# Fitting a minibinder to a Panacea domain

A phenylalanine sits on a loop of our target, next to a lysine and a tryptophan, in a binding site built from both loops and helices. The target is an antitoxin SocA-like Panacea domain-containing protein from Bacteroidota, and the sequence may be just one domain of it.

Target: MPYSAITIAAAFVQKGIDEGNPMTQMKLQKLVYFAHGYNLAKRNEPLINEEVQAWKFGPVIPAIYNDYKRYGREPISSFDQVESVYCFGFNDSVLDKDAIEALDYTWKATAHLSASDLSAWTHKHGSPWAEVYNPKDMSIPIKKESIRQYFRNFLFPNE

Starting binder: QSYLDQVHFLLLDLFDVVPDSEIKKKAFDLIRKNADLFKSIGFNISVEDFEGIDDIGEMADRFMEIVKSQNLSNEAIKKITDALYEEFFLN

The two are predicted to dock like this:
């Protein structure tokens, strides 16, 4: 740990395929963000190597956008040969136990939520996105410490 | 990461939260409400650019093609992004 965002994204994509709940890129962005924030809060360790950026419509991991934009708005029901796939599920030997736990927690907490619910959640007052978003600068990095503190207060309010 | 990528990402995000049945109407309302703004920033777009297009994915592709073809400044692209957000999220 940490992993590439693409490795973590692939794990969620495969989980969605296996359960008949295929992911869109938009939902994938939120799940990977949540897992990263969860791991920062629980272990003080980043789950992904990449920085999360504040875009107009929420926190975005650009590496995921770049790899998945070709799917448009469609649910991802299979991988194709041009996509870099380094993980085939939550129990793949690529991921350590702590990463698997972070992904399991995230899936249980968020996979049933609509894209609208997840979008609203990332825009809440006091969120890491809300603290740095500036309409005059469309790609501000969101500090890991801001993400960690927010998720600690959200997930572990009495610690 | 380009401002064009952020316009494209915004379109994809809107399609996840706005019902398909509303997208075409909101897209045309966007164009009509912002005609003066778009003209002022050099963004040449009209409802006729989407004539014969019923698929929402094709509408998005056409929109991005138009935006890319016009070599707009980053400031113009930011204004287009704001107009998209206002029409699709705030209305």
């Amino acid at each position: 740990m940490p992993y590439s965002a693409i490795t973590i994204a692939a794990a969620f994509v495969q989980k969605g395929i296996d359960e008949g709940n295929p992911m869109t890129q938009m939902k994938l962005q939120k799940l990977v963000y949540f897992a990263h924030g969860y791991n920062l809060a629980k272990r003080n360790e980043p789950l992904i190597n990449e920085e999360v950026q504040a875009w107009k419509f929420g926190p975005v991991i650009p590496a995921i956008y770049n790899d998945y934009k070709r799917y448009g708005r469609e649910p991802i029901s299979s991988f194709d040969q041009v996509e870099s796939v380094y993980c085939f599920g939550f129990n793949d030997s690529v991921l350590d136990k702590d990463a698997i736990e972070a992904l399991d927690y995230t899936w249980k907490a968020t996979a049933h939520l609509s894209a609208s619910d997840l979008s609203a959640w990332t825009h809440k007052h006091g969120s890491p996105w809300a603290e740095v978003y500036n309409p005059k600068d469309m790609s501000i990095p969101i500090k890991k410490e801001s993400i960690r503190q927010y998720f600690r207060n959200f997930l572990f309010p009495n610690e | 990461q380009s401002y064009l990528d952020q316009v494209h990402f915004l379109l994809l995000d809107l399609f996840d939260v706005v019902p398909d049945s509303e997208i075409k109407k909101k897209a045309f309302d966007l164009i009509r409400k912002n005609a003066d703004l778009f003209k002022s920033i050099g963004f040449n777009i009209s409802v006729e650019d989407f004539e014969g297009i019923d698929d929402i994915g094709e509408m998005a592709d056409r929109f991005m093609e138009i935006v890319k073809s016009q070599n707009l400044s980053n400031e113009a692209i930011k204004k287009i992004t704001d107009a998209l957000y206002e029409e699709f999220f705030l209305n």

That phenylalanine is F57, and the 91-residue minibinder meets its surroundings mainly with helices 1 and 4. Each design below makes one binder substitution in the baseline, the best sequence so far. Both the structures and the verdicts on whether binding rises, falls or holds are computed rather than measured.

## 1. D82A

D82, on binder helix 4, forms a salt bridge with the target's K56. Replacing it with alanine is expected to hurt. No reliable binding arrangement emerges, so the lost charge pair is only a plausible cause.

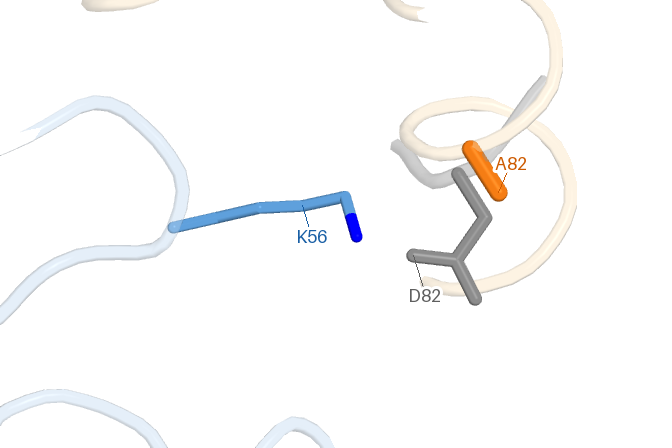
D82A beside target K56, with the old side chain gray, the new one orange and target residues blue. In every panel, a dashed line is a polar contact in that particular model; the text goes by what most predictions agree on, which may be fewer bonds.

## 2. V17M

On helix 1, V17 rests against the target's A115 and S116. Methionine is expected to make little difference, so valine stays. The longer chain reaches target F57, but binder D16 loses its hold on target T24, M26 and A115. Gain and loss may cancel.

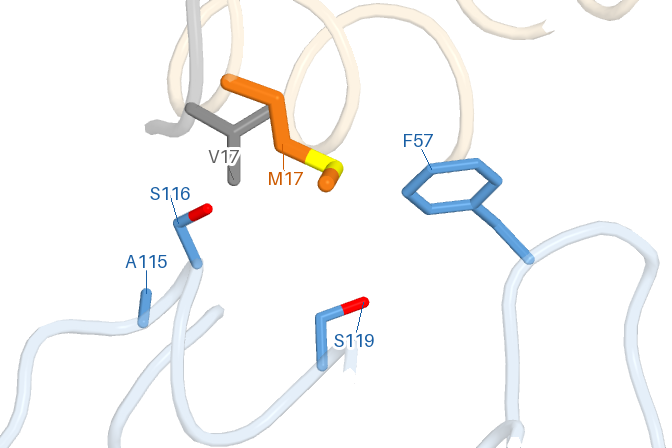
V17M with target F57, A115, S116 and S119.

## 3. Q6S

Q6, on helix 1, lies against the target's W55 and M138, and hydrogen bonds to S139 and the M138 backbone. Shortening it to serine is expected to hurt. The modelled complex is uncertain, but serine may be too small to span these partners.

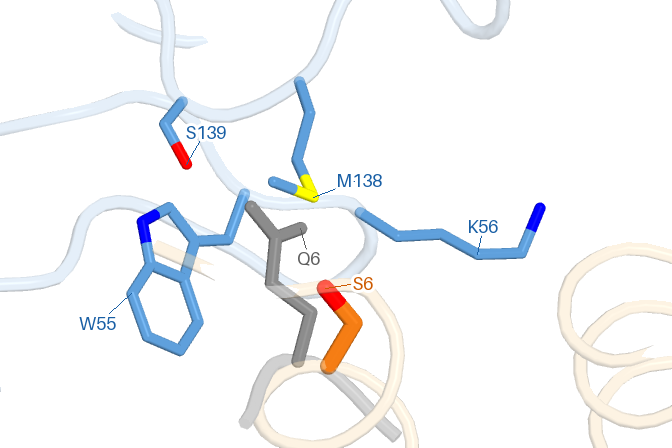
Q6S among target W55, K56, M138 and S139.

## 4. Q1R

The binder begins with Q1, a loop residue that touches target W55 and hydrogen bonds to target N66. Arginine here is expected to hurt. It adds length and positive charge, but without a dependable structure we cannot tell whether either is responsible.

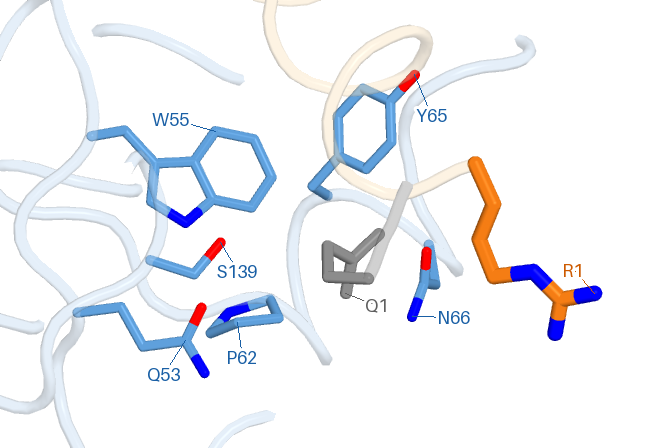
Q1R, laid onto the baseline's pose, near target W55, Y65 and N66.

## 5. Y3Q

Y3, early in helix 1, leans on the target's M138. Swapping it for glutamine leaves predicted binding about level, and the baseline stands. Glutamine still touches M138, and the backbone of binder D5 gains a hydrogen bond to target Y65. The ring seems dispensable.

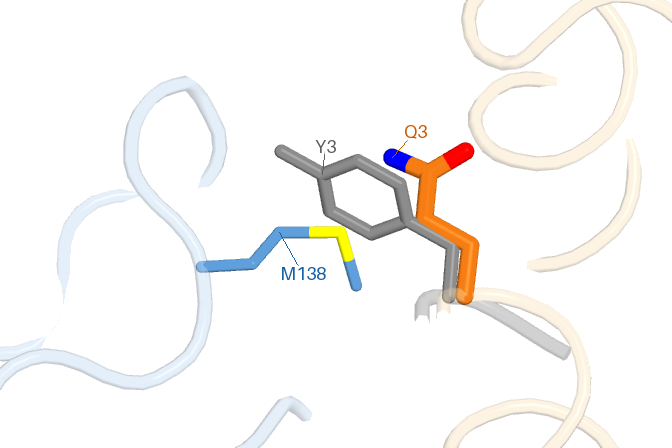
Y3Q next to target M138.

## 6. T81F

T81 on helix 4 sits against the target's K56. A phenylalanine in its place is expected to hurt. The binder can no longer be placed with confidence, perhaps because the large ring crowds the target loop.

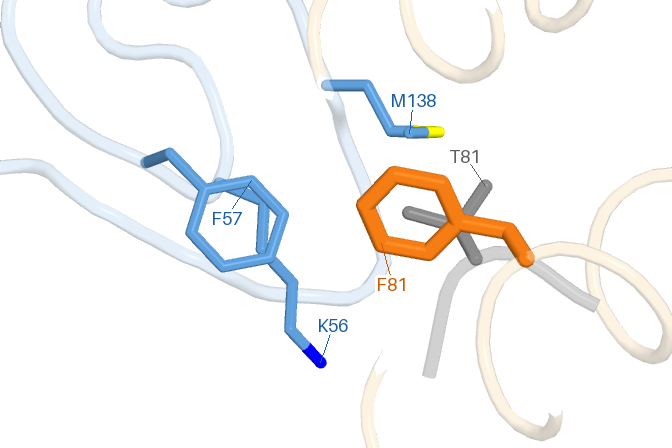
T81F with target K56, F57 and M138.

## 7. D5F

D5, on helix 1, both touches and hydrogen bonds to the target's Y65. The change to phenylalanine is expected to hurt. There is no trustworthy complex to inspect, though the new side chain's inability to make that hydrogen bond could matter.

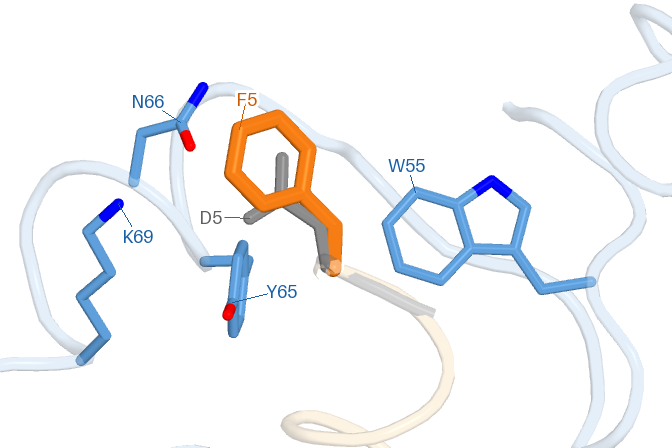
D5F near target W55, Y65, N66 and K69.

## 8. Q6H

Histidine now replaces Q6, the glutamine that links the target's W55, M138 and S139. This substitution is expected to help, and it joins the baseline.

H6 keeps the same partners and hydrogen bonds, while binder V17 slips away from target A115 and S116, so the contacts alone do not explain the gain. A flat, less flexible ring may fit better against tryptophan and methionine.

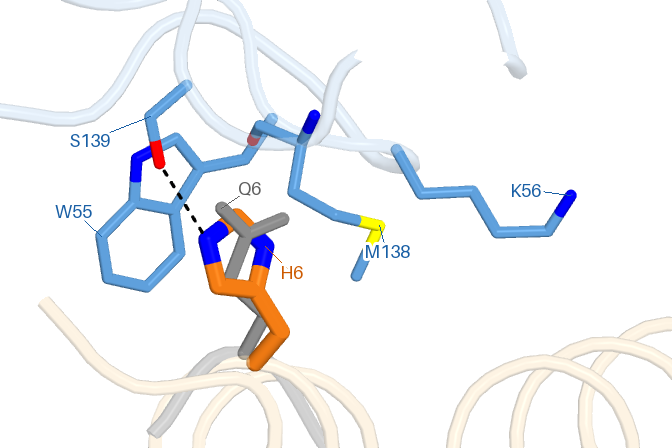
Q6H among target W55, K56, M138 and S139.

## 9. H6F

H6 nestles against the target's W55 and M138, with hydrogen bonds to S139 and the M138 backbone. Phenylalanine is expected to be roughly neutral, so histidine remains.

F6 touches the same residues without hydrogen bonding. Binder V17 also meets target S116, and binder K78 meets target K136. The ring's fit, perhaps aided by these additions, seems to make up for the lost bonds.

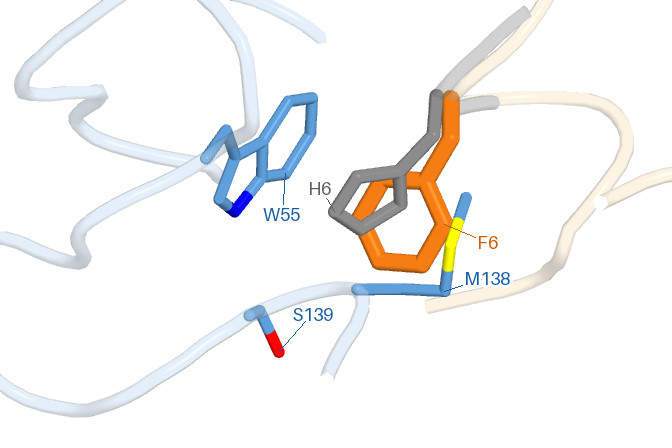
H6F with target W55, M138 and S139.

## 10. L10G

L10, in the middle of helix 1, presses against the target's F57. Glycine removes the side chain entirely. The change is expected to help a great deal, and the baseline becomes Q6H+L10G.

G10 hardly reaches F57, but neighbouring binder F9 now does. Farther along, binder D16 settles against target T24, and binder V17 against target S116. Glycine usually destabilizes a helix, so something presumably outweighs that cost. Leucine may have acted as a wedge, keeping the helix from seating fully.

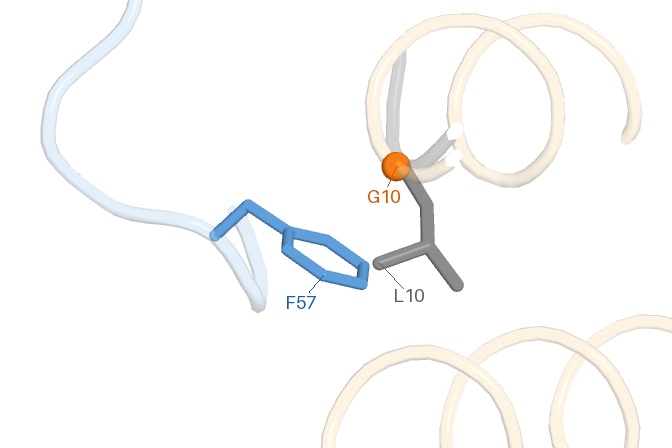
L10G opposite target F57.

## 11. F15D

F15, late in helix 1, lies along the target's R73. Putting a negatively charged aspartate there is expected to hurt.

D15 only grazes the arginine and forms no salt bridge. Binder D16 also loses target T24 and M26, which new contacts from binder D5, H6 and L12 apparently fail to offset. Arginine offers a hydrocarbon stalk as well as a charge, and a nonpolar partner may suit it better here.

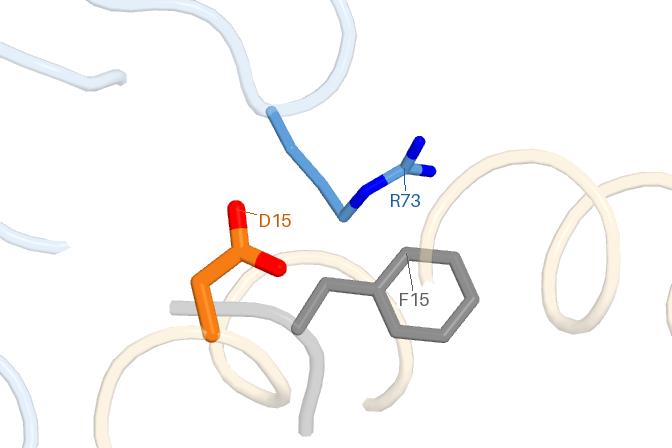
F15D beside target R73.

## 12. D16M

D16, on helix 1, hydrogen bonds to the target's T24 and touches T24, M26 and A115. Methionine is expected to hurt. It keeps M26 and A115 but loses T24, suggesting that the polar link helps anchor this end of the helix.

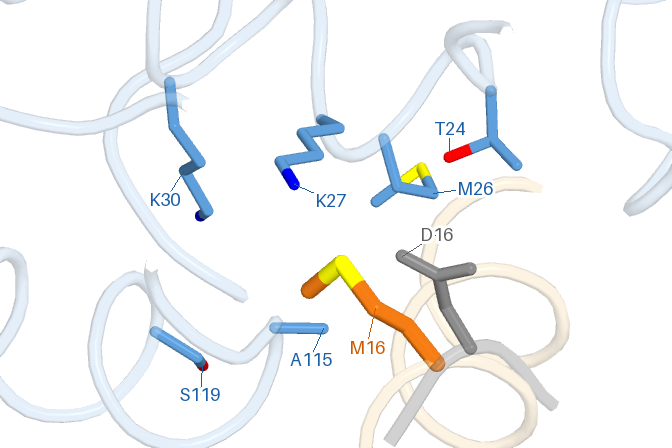
D16M with target residues including T24, M26 and A115.

## 13. L84K

L84, on helix 4, makes only glancing contact with the target's F57. Turning it into lysine is expected to hurt badly.

K84 is just as marginal to F57, and binder I56 loses target R73, a small change for so large an effect. Leucine may support the binder's own core, where a charge would be costly.

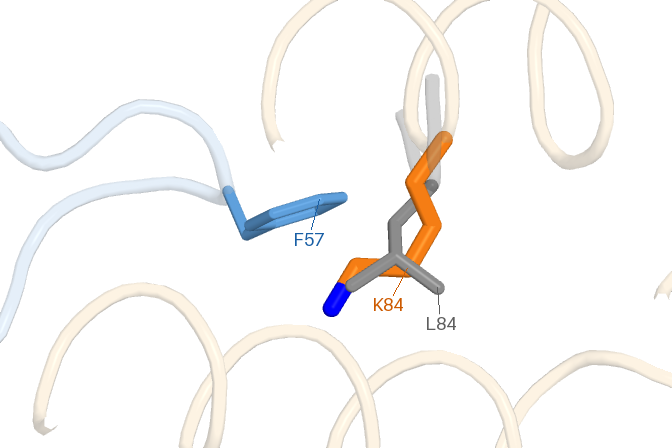
L84K near target F57.

## 14. D82A

In the Q6H+L10G baseline, D82 still pairs with the target's K56. This time alanine is expected to leave binding about unchanged, and it is not kept.

The salt bridge disappears, as do links from binder D5 to target K69 and from binder K78 to target P135. Since the same substitution fared worse in design 1, a better-seated helix 1 may have reduced the reliance on this charge pair.

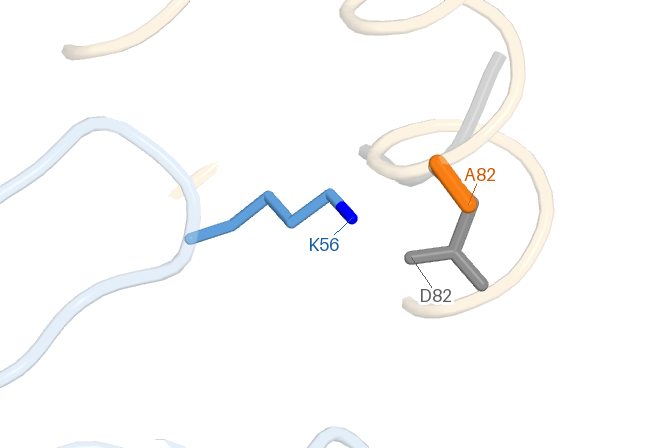
D82A beside target K56.

## 15. H6N

Asparagine takes the place of H6, whose ring contacts the target's W55, M138 and S139. The swap is expected to hurt.

N6 still touches W55 and M138 but trades its hydrogen bonds for a link to the target's K56 backbone. Binder D5 gains contact with target W55 and loses a salt bridge to target K69. Like serine, asparagine may be too short to fill this space.

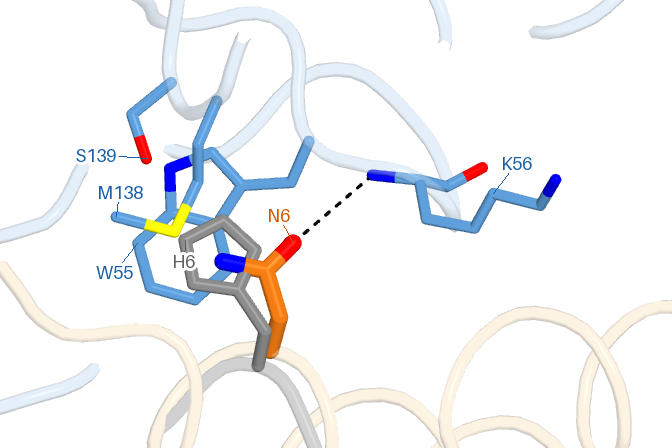
H6N among target W55, K56, M138 and S139.

## 16. D13P

D13 lies within helix 1, against the target's M26 and F57. Proline at this position is expected to hurt severely.

P13 retains only M26. Binder L12 shifts from target M26 to Q25, binder D16 loses target T24, and binder Y85 picks up target H123. Proline cannot donate a helix's backbone hydrogen bond, so a distorted helix could explain the rearrangement.

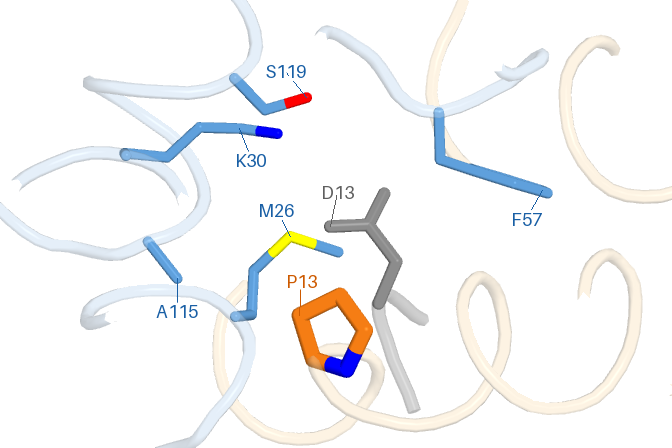
D13P with target M26, K30, F57, A115 and S119.

## 17. F15L

Leucine replaces the F15 ring that rests on the target's R73. This is expected to help, and the substitution is carried forward.

L15 keeps the R73 contact and nothing else changes, leaving the reason open. Leucine favors helices and, unlike aspartate, remains nonpolar, so it may steady helix 1 while still covering the arginine.

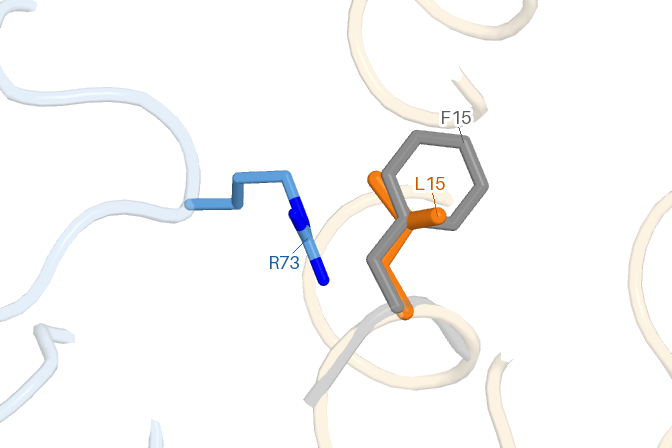
F15L beside target R73.

## 18. K78R

K78, on helix 4, hydrogen bonds to the target's P135 backbone and touches its K136 and M138. With arginine, no real change in binding is expected, so lysine stays. R78 keeps only M138, which binder T81 now also reaches, possibly compensating.

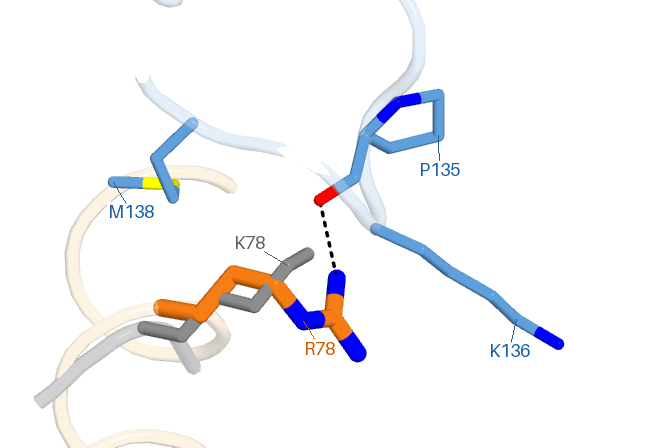
K78R with target P135, K136 and M138.

## What this target wants

The best sequence overall is design 17, Q6H+L10G+F15L. It has a confidently modelled interface and is predicted to bind far better than the start.

Final binder: QSYLDHVHFGLLDLLDVVPDSEIKKKAFDLIRKNADLFKSIGFNISVEDFEGIDDIGEMADRFMEIVKSQNLSNEAIKKITDALYEEFFLN

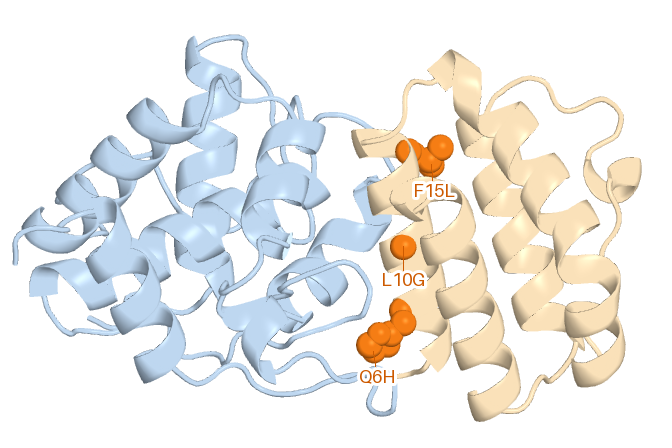
The final complex, with the target pale blue, the binder pale orange and the side chains changed by Q6H+L10G+F15L as orange spheres.

The predictions favor an unbroken helix 1 centred on binder F9, which meets the target's M26, Q29, W55, F57, V60 and Y65. Beside it, at position 10, they strongly prefer glycine to leucine, apparently leaving room for target F57.

Binder position 6 does best with a ring, histidine or phenylalanine, against target W55 and M138. Position 15 favors a nonpolar side chain against target R73, with leucine the best of those tried. Aspartates are favored at 5 and 16, hydrogen bonding to target Y65 and T24, and glutamine beats arginine at 1. Binder D13 pairs with target K30 in the final model.

Helix 4 covers the target's K56 and F57 with T81, D82, Y85 and F89, although the D82 salt bridge matters less once Q6H+L10G is present. F9, Y85 and F89 were never varied, so their roles rest on structure alone.

Above all, the predictions warn against proline at 13 and lysine at 84. They also disfavor short polar residues at 6, aspartate at 15, a bulky ring at 81, and nonpolar replacements at 5 and 16.